An exposed tryptophan sits on a strand of the target, an acylphosphatase from Synergistales. A phenylalanine lies in the loop just beyond it, and the site continues across the sheet to an arginine near the chain's end. The binder is a 74-residue minibinder. All structures and outcomes here are model predictions, and none comes from an experiment.

Target sequence: MMPLKEAYVRVSGIVQGVGYRWQAIQKAESLGLKGWIRNRPDGDVDAILQGEETAVMDMIDWMRKGPPHAVVRNVSVQWSFPVNLFEDFRIRGY

Starting binder sequence: QNDEEQLKSLDELTPEEREEILKIAEEIKKEYAESADEFDDLDEEPVKEIGGKKLKFLVHPVDGEFVVVVFLLQ

Changes and bare position numbers refer to the binder. Named residues, such as Trp79, belong to the target unless marked as the binder's. Each design is built on the running best and compared with it.

The first design combines D11Y, D63Y and F71L. Position 11, in helix 1, forms a salt bridge with Lys5, loop position 63 forms another with Arg92, and position 71, in strand 3, packs against Gln78 and Ser80. The design underperforms in silico. It has no reliable pose, but removing both carboxylates plausibly costs it charge pairing.

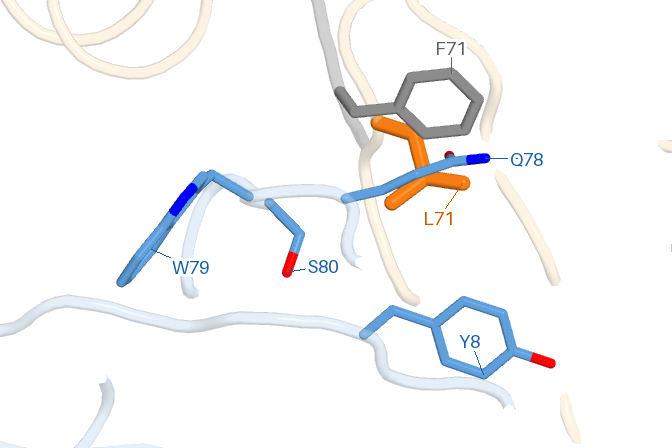
F71L beside the target's Tyr8, Gln78, Trp79 and Ser80, with the old side chain gray, the new one orange and target residues blue. Only one of the repeated predictions is pictured each time, with dashes for its possible hydrogen bonds; some don't hold up in repeat predictions, and the text doesn't count them.

D11H, I21V, V68A and F71Q alter, respectively, the partner of Lys5, a helix 2 contact with Phe81, a faint contact with Val83 and Asn84, and the ring against Gln78 and Ser80. This design comes out far behind in the prediction. The model cannot place it confidently; shedding so much nonpolar surface may contribute.

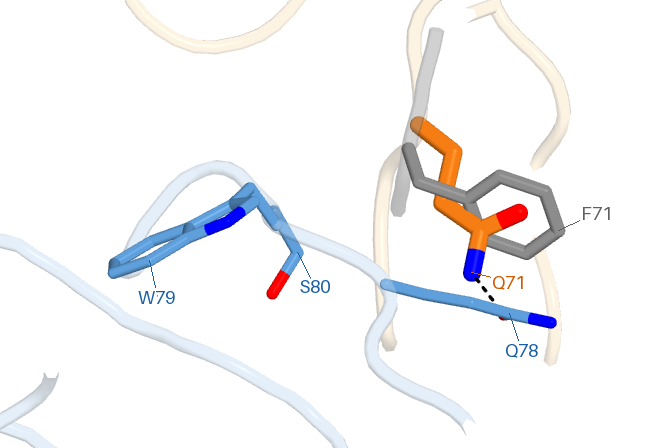
F71Q with the target's Gln78, Trp79 and Ser80.

Next come L42S, V68I and V69S. Loop position 42 has no steady partner, while in strand 3, position 68 grazes Val83 and Asn84 and position 69 grazes Tyr8, Ile48 and Ser80. The design outperforms the start in silico and becomes the running best. The new side chains add no firm contacts, though the binder's His60 gains packing on Trp36 and loses a hydrogen bond to Arg38. The contacts leave the gain unexplained.

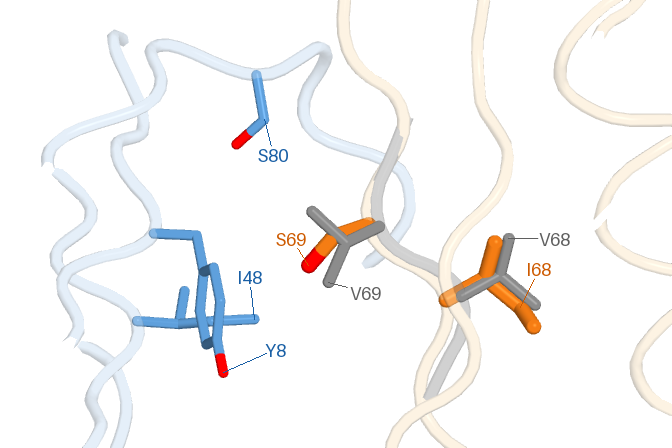
V69S and V68I with the target's Tyr8, Ile48 and Ser80.

I21L and L22M change helix 2 residues resting on Phe81, with position 22 also reaching Val83. They come with H60W, in strand 2 against Tyr8 and Trp36, and V67I, at a light contact with Trp36, Ile48, Asn84 and Phe86. The prediction puts this design far behind. Position 67 now packs on Phe86, but position 22 leaves Phe81 and position 60 leaves Trp36. An indole may be too bulky for the histidine's place.

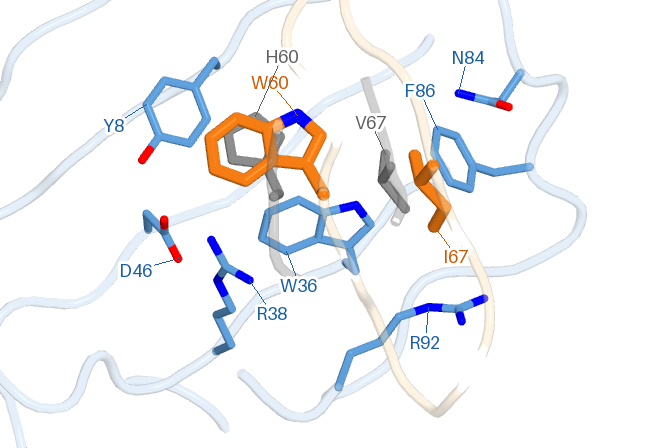
H60W and V67I amid the target's Tyr8, Trp36, Arg38 and Phe86.

D3S shortens a helix 1 residue that packs on Trp79 and hydrogen-bonds to it. The design comes out level in the prediction and is not kept. Serine preserves both interactions, suggesting that the charge is dispensable.

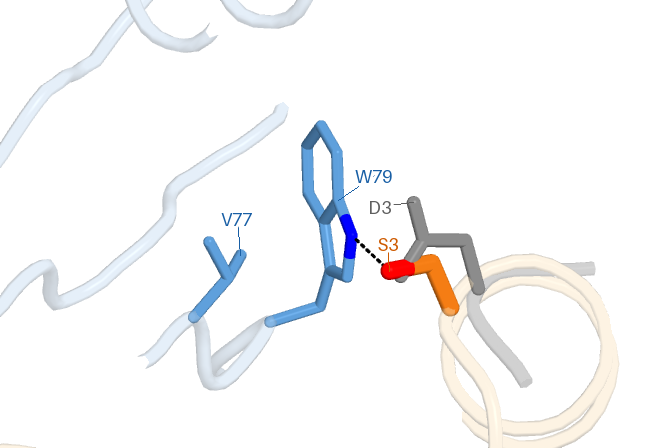
D3S beside the target's Val77 and Trp79.

L10V trims the leucine spanning Trp79, Ser80 and Phe81. With it come D41P, at a loop residue paired with Arg40 and Tyr94, and V67R, at the light contact near Trp36 and Phe86. The design underperforms badly in silico, with no dependable pose. Valine may fall short of the rings, and arginine may suit the largely nonpolar patch poorly.

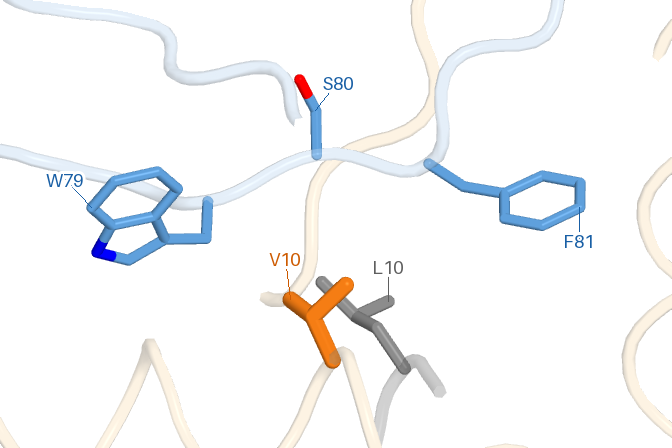
L10V with the target's Trp79, Ser80 and Phe81.

In L7M, I21F and L22I, the first original residue touches Lys5, Glu53 and Trp79, the second Phe81, and the third Phe81 and Val83. The design lands far behind in the prediction. Most of that packing survives, although position 22 loses Val83 and position 3 its hydrogen bond to Trp79. These small losses hardly explain so large a drop.

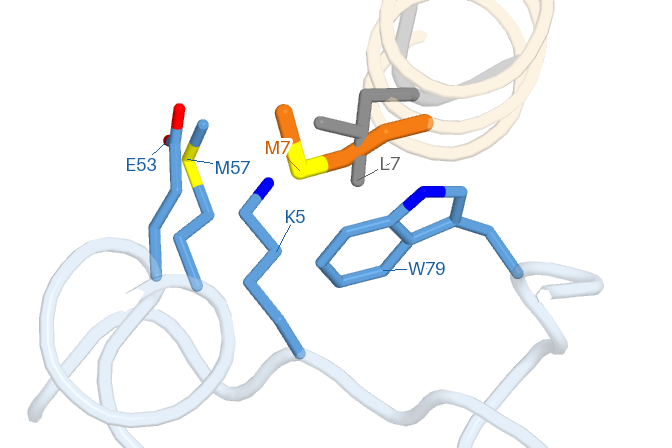
L7M among the target's Lys5, Glu53, Met57 and Trp79.

D41M removes the aspartate that pairs with Arg40 and hydrogen-bonds to Tyr94. In silico it is about even with the running best, which stays. Methionine only brushes Tyr94, so those polar contacts appear to add little.

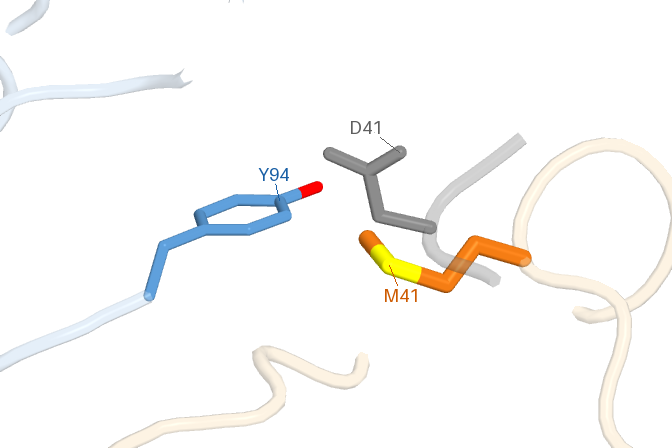
D41M near the target's Tyr94, with the old binder laid onto the new pose.

D3E lengthens the acidic residue at Trp79. The prediction shows no real difference, and the change is set aside. Glutamate keeps the hydrogen bond and reaches Val77, while position 6 loses its packing on Trp79. Gains and losses may cancel.

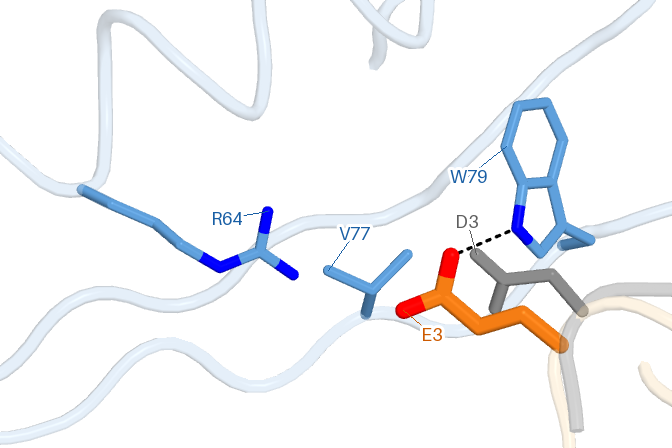
D3E with the target's Arg64, Val77 and Trp79.

R18I changes a helix 2 contact with Phe81. It joins H60L, S69Q and F71L, whose original residues all border Tyr8, with position 60 also on Trp36 and position 71 on Gln78 and Ser80. This design underperforms by a wide margin in silico. Position 69 now packs on Tyr8, but position 71 loses it and position 22 loses Phe81. Leucines may be poor substitutes for flat rings on this sheet.

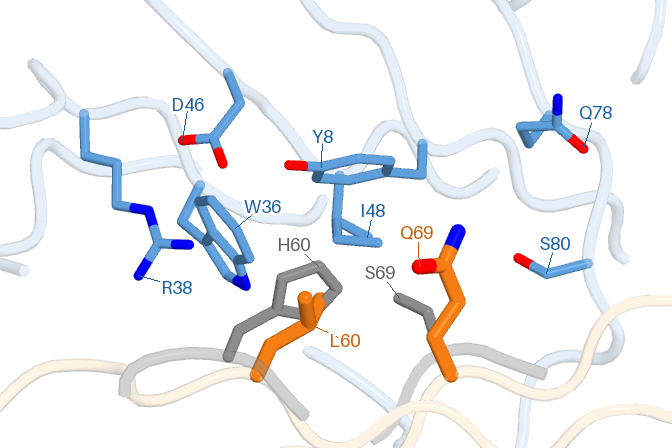
H60L and S69Q facing the target's Tyr8, Trp36, Ile48 and Ser80.

R18E reverses the charge beside Phe81, and V67I enlarges the valine that grazes Trp36 and Phe86. The pair comes out ahead in the prediction and is carried forward. Glutamate still packs on Phe81, though positions 13 and 70 lose their packing there. Isoleucine now packs against both Trp36 and Phe86, so its extra carbon may fill a gap, but neither change is tested alone.

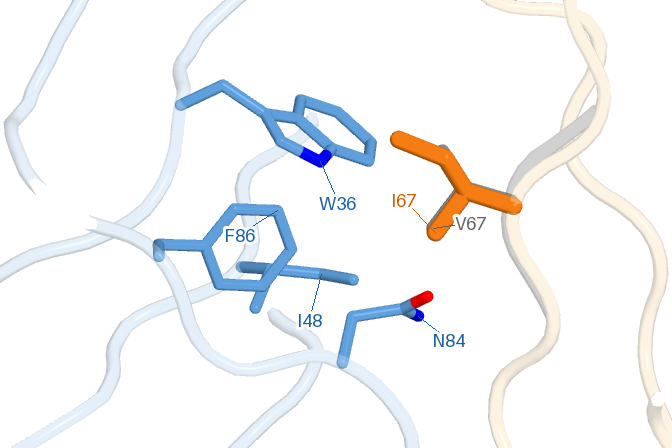
V67I with the target's Trp36, Ile48, Asn84 and Phe86.

D3V and L10A replace two partners of Trp79. In the same design, D63T replaces the aspartate engaging Arg92 and Gly93, and F71N the ring against Tyr8, Gln78 and Ser80. It falls far behind in the prediction. No trustworthy pose emerges, perhaps because packing and charge pairing are stripped away together.

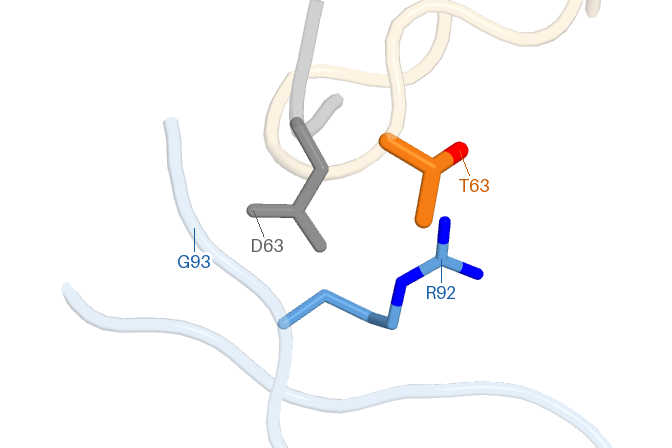
D63T by the target's Arg92 and Gly93, with the variant laid onto the earlier pose.

Another design joins Q6E, at a hydrogen bond to the Trp79 backbone, with L10I, across Trp79 to Phe81, V62I, against Trp36 and Arg92, and E65Y, at the fringe of Arg92. It underperforms heavily in silico, and its placement is uncertain. One possible cause is that glutamate lacks glutamine's amide hydrogen-bond donor.

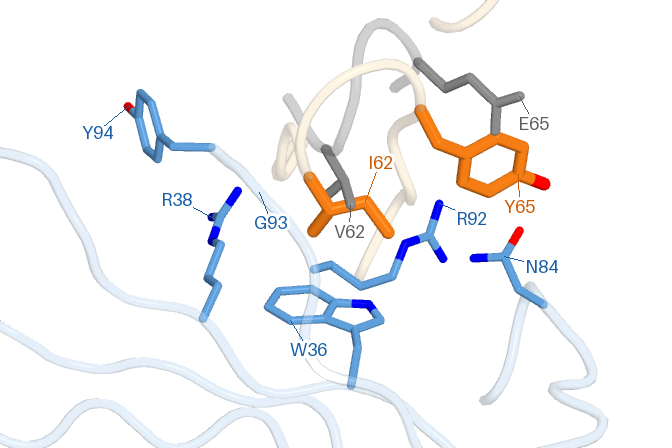
V62I and E65Y near the target's Trp36, Arg38 and Arg92, with the variant laid onto the earlier pose.

P61H changes a residue that packs on Tyr94 and bonds through its backbone to Arg38. Alongside are S69D, close to Glu6, Tyr8 and Ile48, and V70L, backbone-paired with Phe81. The design finishes far behind in the prediction. Both backbone bonds persist and position 70 gains packing on Phe81, but position 61 loses Tyr94. The new aspartate bonds to Ser80 yet sits near Glu6, where repulsion is a likely cost.

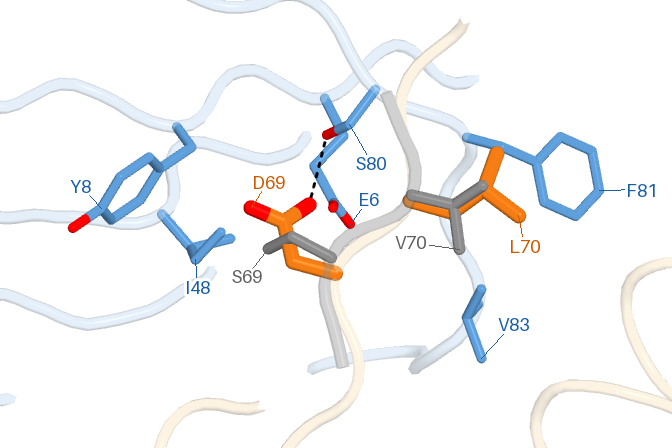
V70L and S69D with the target's Glu6, Tyr8, Ser80 and Phe81.

D11Y, H60Q and F71V replace the Lys5 salt bridge and the two rings flanking Tyr8. In silico, the design greatly underperforms. Tyrosine packs on Pro3 and Lys5 and bonds to the latter, while glutamine bonds to Tyr8 and Arg38. However, position 60 loses Trp36, position 71 keeps only Ser80, and position 58 leaves Tyr8. The new contacts apparently cannot repay these losses.

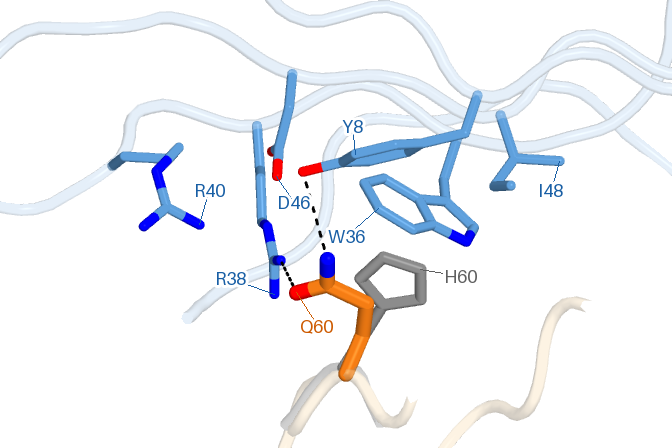
H60Q among the target's Tyr8, Trp36, Arg38 and Arg40.

D11E lengthens the partner of Lys5, E18K and L22K place lysines at contacts with Phe81 (and Val83, for position 22), and D41Y changes a residue currently without a steady partner. The design outperforms the running best in silico and replaces it. The salt bridge holds, despite Glu53 nearby, and both lysines pack on Phe81, probably through their methylene chains. Position 13 regains Phe81 and position 56 bonds to Gln78. No single change can be credited.

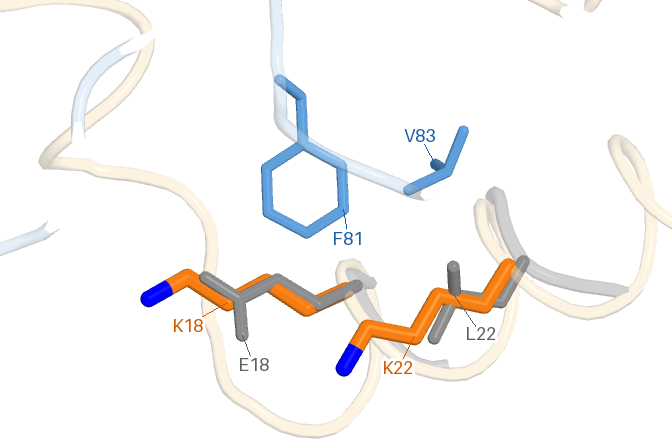
L22K and E18K with the target's Phe81 and Val83.

P46I replaces a strand 1 proline that has no steady contact with the target. It comes out ahead in the prediction and is kept. Isoleucine has none either, but position 43 gains a salt bridge with Arg40, positions 63 and 64 pair with the Tyr94 backbone, and position 11 no longer crowds Glu53. The effect seems indirect, perhaps because isoleucine suits a strand better than proline does.

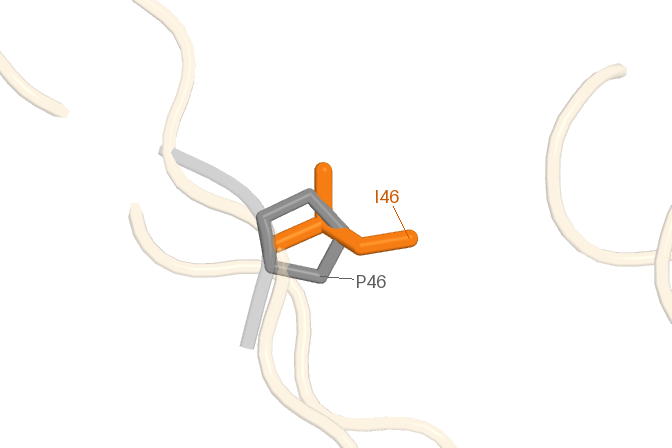
P46I, with no target residue close enough to be drawn.

Q6Y and L7Y put rings at two helix 1 contacts with Trp79, the latter also touching Glu53, while E11D shortens the partner of Lys5. The prediction leaves this design far behind. Position 6 keeps its contacts, but position 7 now packs only on Lys5, position 10 loses Trp79 and Ser80, and the salt bridge disappears. Aspartate made that bridge in earlier designs, so the tyrosines may be displacing the helix.

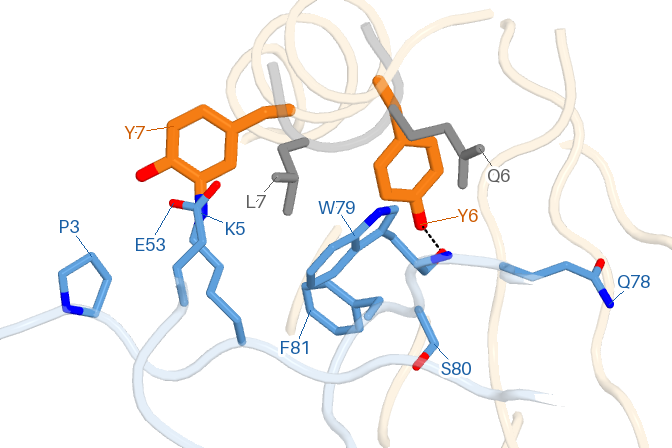
Q6Y and L7Y near the target's Lys5, Glu53, Trp79 and Phe81.

D3S, at the Trp79 contact, is paired with A33E, at a helix 2 position with no steady partner. The design ties in silico and is not adopted. Serine again holds Trp79, and the new glutamate finds no partner. Position 65 gains a salt bridge with Arg92 as the backbone bonds to Tyr94 vanish, possibly an even trade.

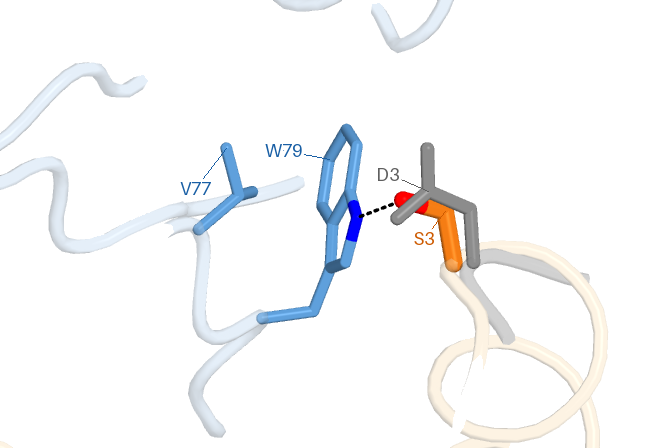
D3S next to the target's Val77 and Trp79.

The overall best is the design that introduced P46I. Relative to the start it carries D11E, R18K, L22K, D41Y, L42S, P46I, V67I, V68I and V69S. It comes out far ahead of the start in the prediction, with a confidently modelled interface.

Final binder sequence: QNDEEQLKSLEELTPEEKEEIKKIAEEIKKEYAESADEFDYSDEEIVKEIGGKKLKFLVHPVDGEFIISVFLLQ

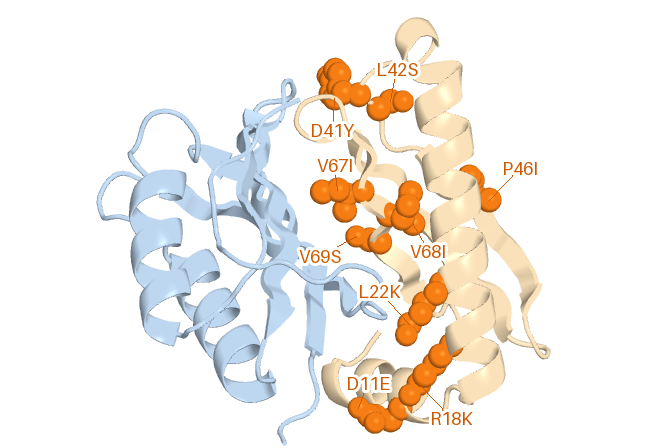
The whole final complex, with the target pale blue, the binder pale orange and side chains that differ from the start as orange spheres.

The predictions favor a binder that covers this target's aromatic residues closely. At Trp79, they favor glutamine at position 6 and leucines at 7 and 10, while position 3 accepts aspartate, glutamate or serine. Phe81 takes aliphatic packing from positions 10, 13, 18, 21 and 22, and lysine can supply it at 18 and 22. Across Tyr8, Trp36 and Phe86, the favored side chains are histidine at 60, valine at 62, isoleucine at 67 and phenylalanine at 71. Acids at 11 and 63 meet Lys5 and Arg92, and the backbone at 61, 63 and 70 bonds to Arg38, Gly93 and Phe81. Away from the interface, isoleucine is preferred to proline at 46.

The predictions disfavor replacing the rings at 60 and 71 or the leucine at 10, crowding Trp79 with tyrosines, removing the acids at 11 and 63, and placing an acid at 69 beside Glu6. Each of these warnings comes from designs with several changes, so the share of any one change remains an inference.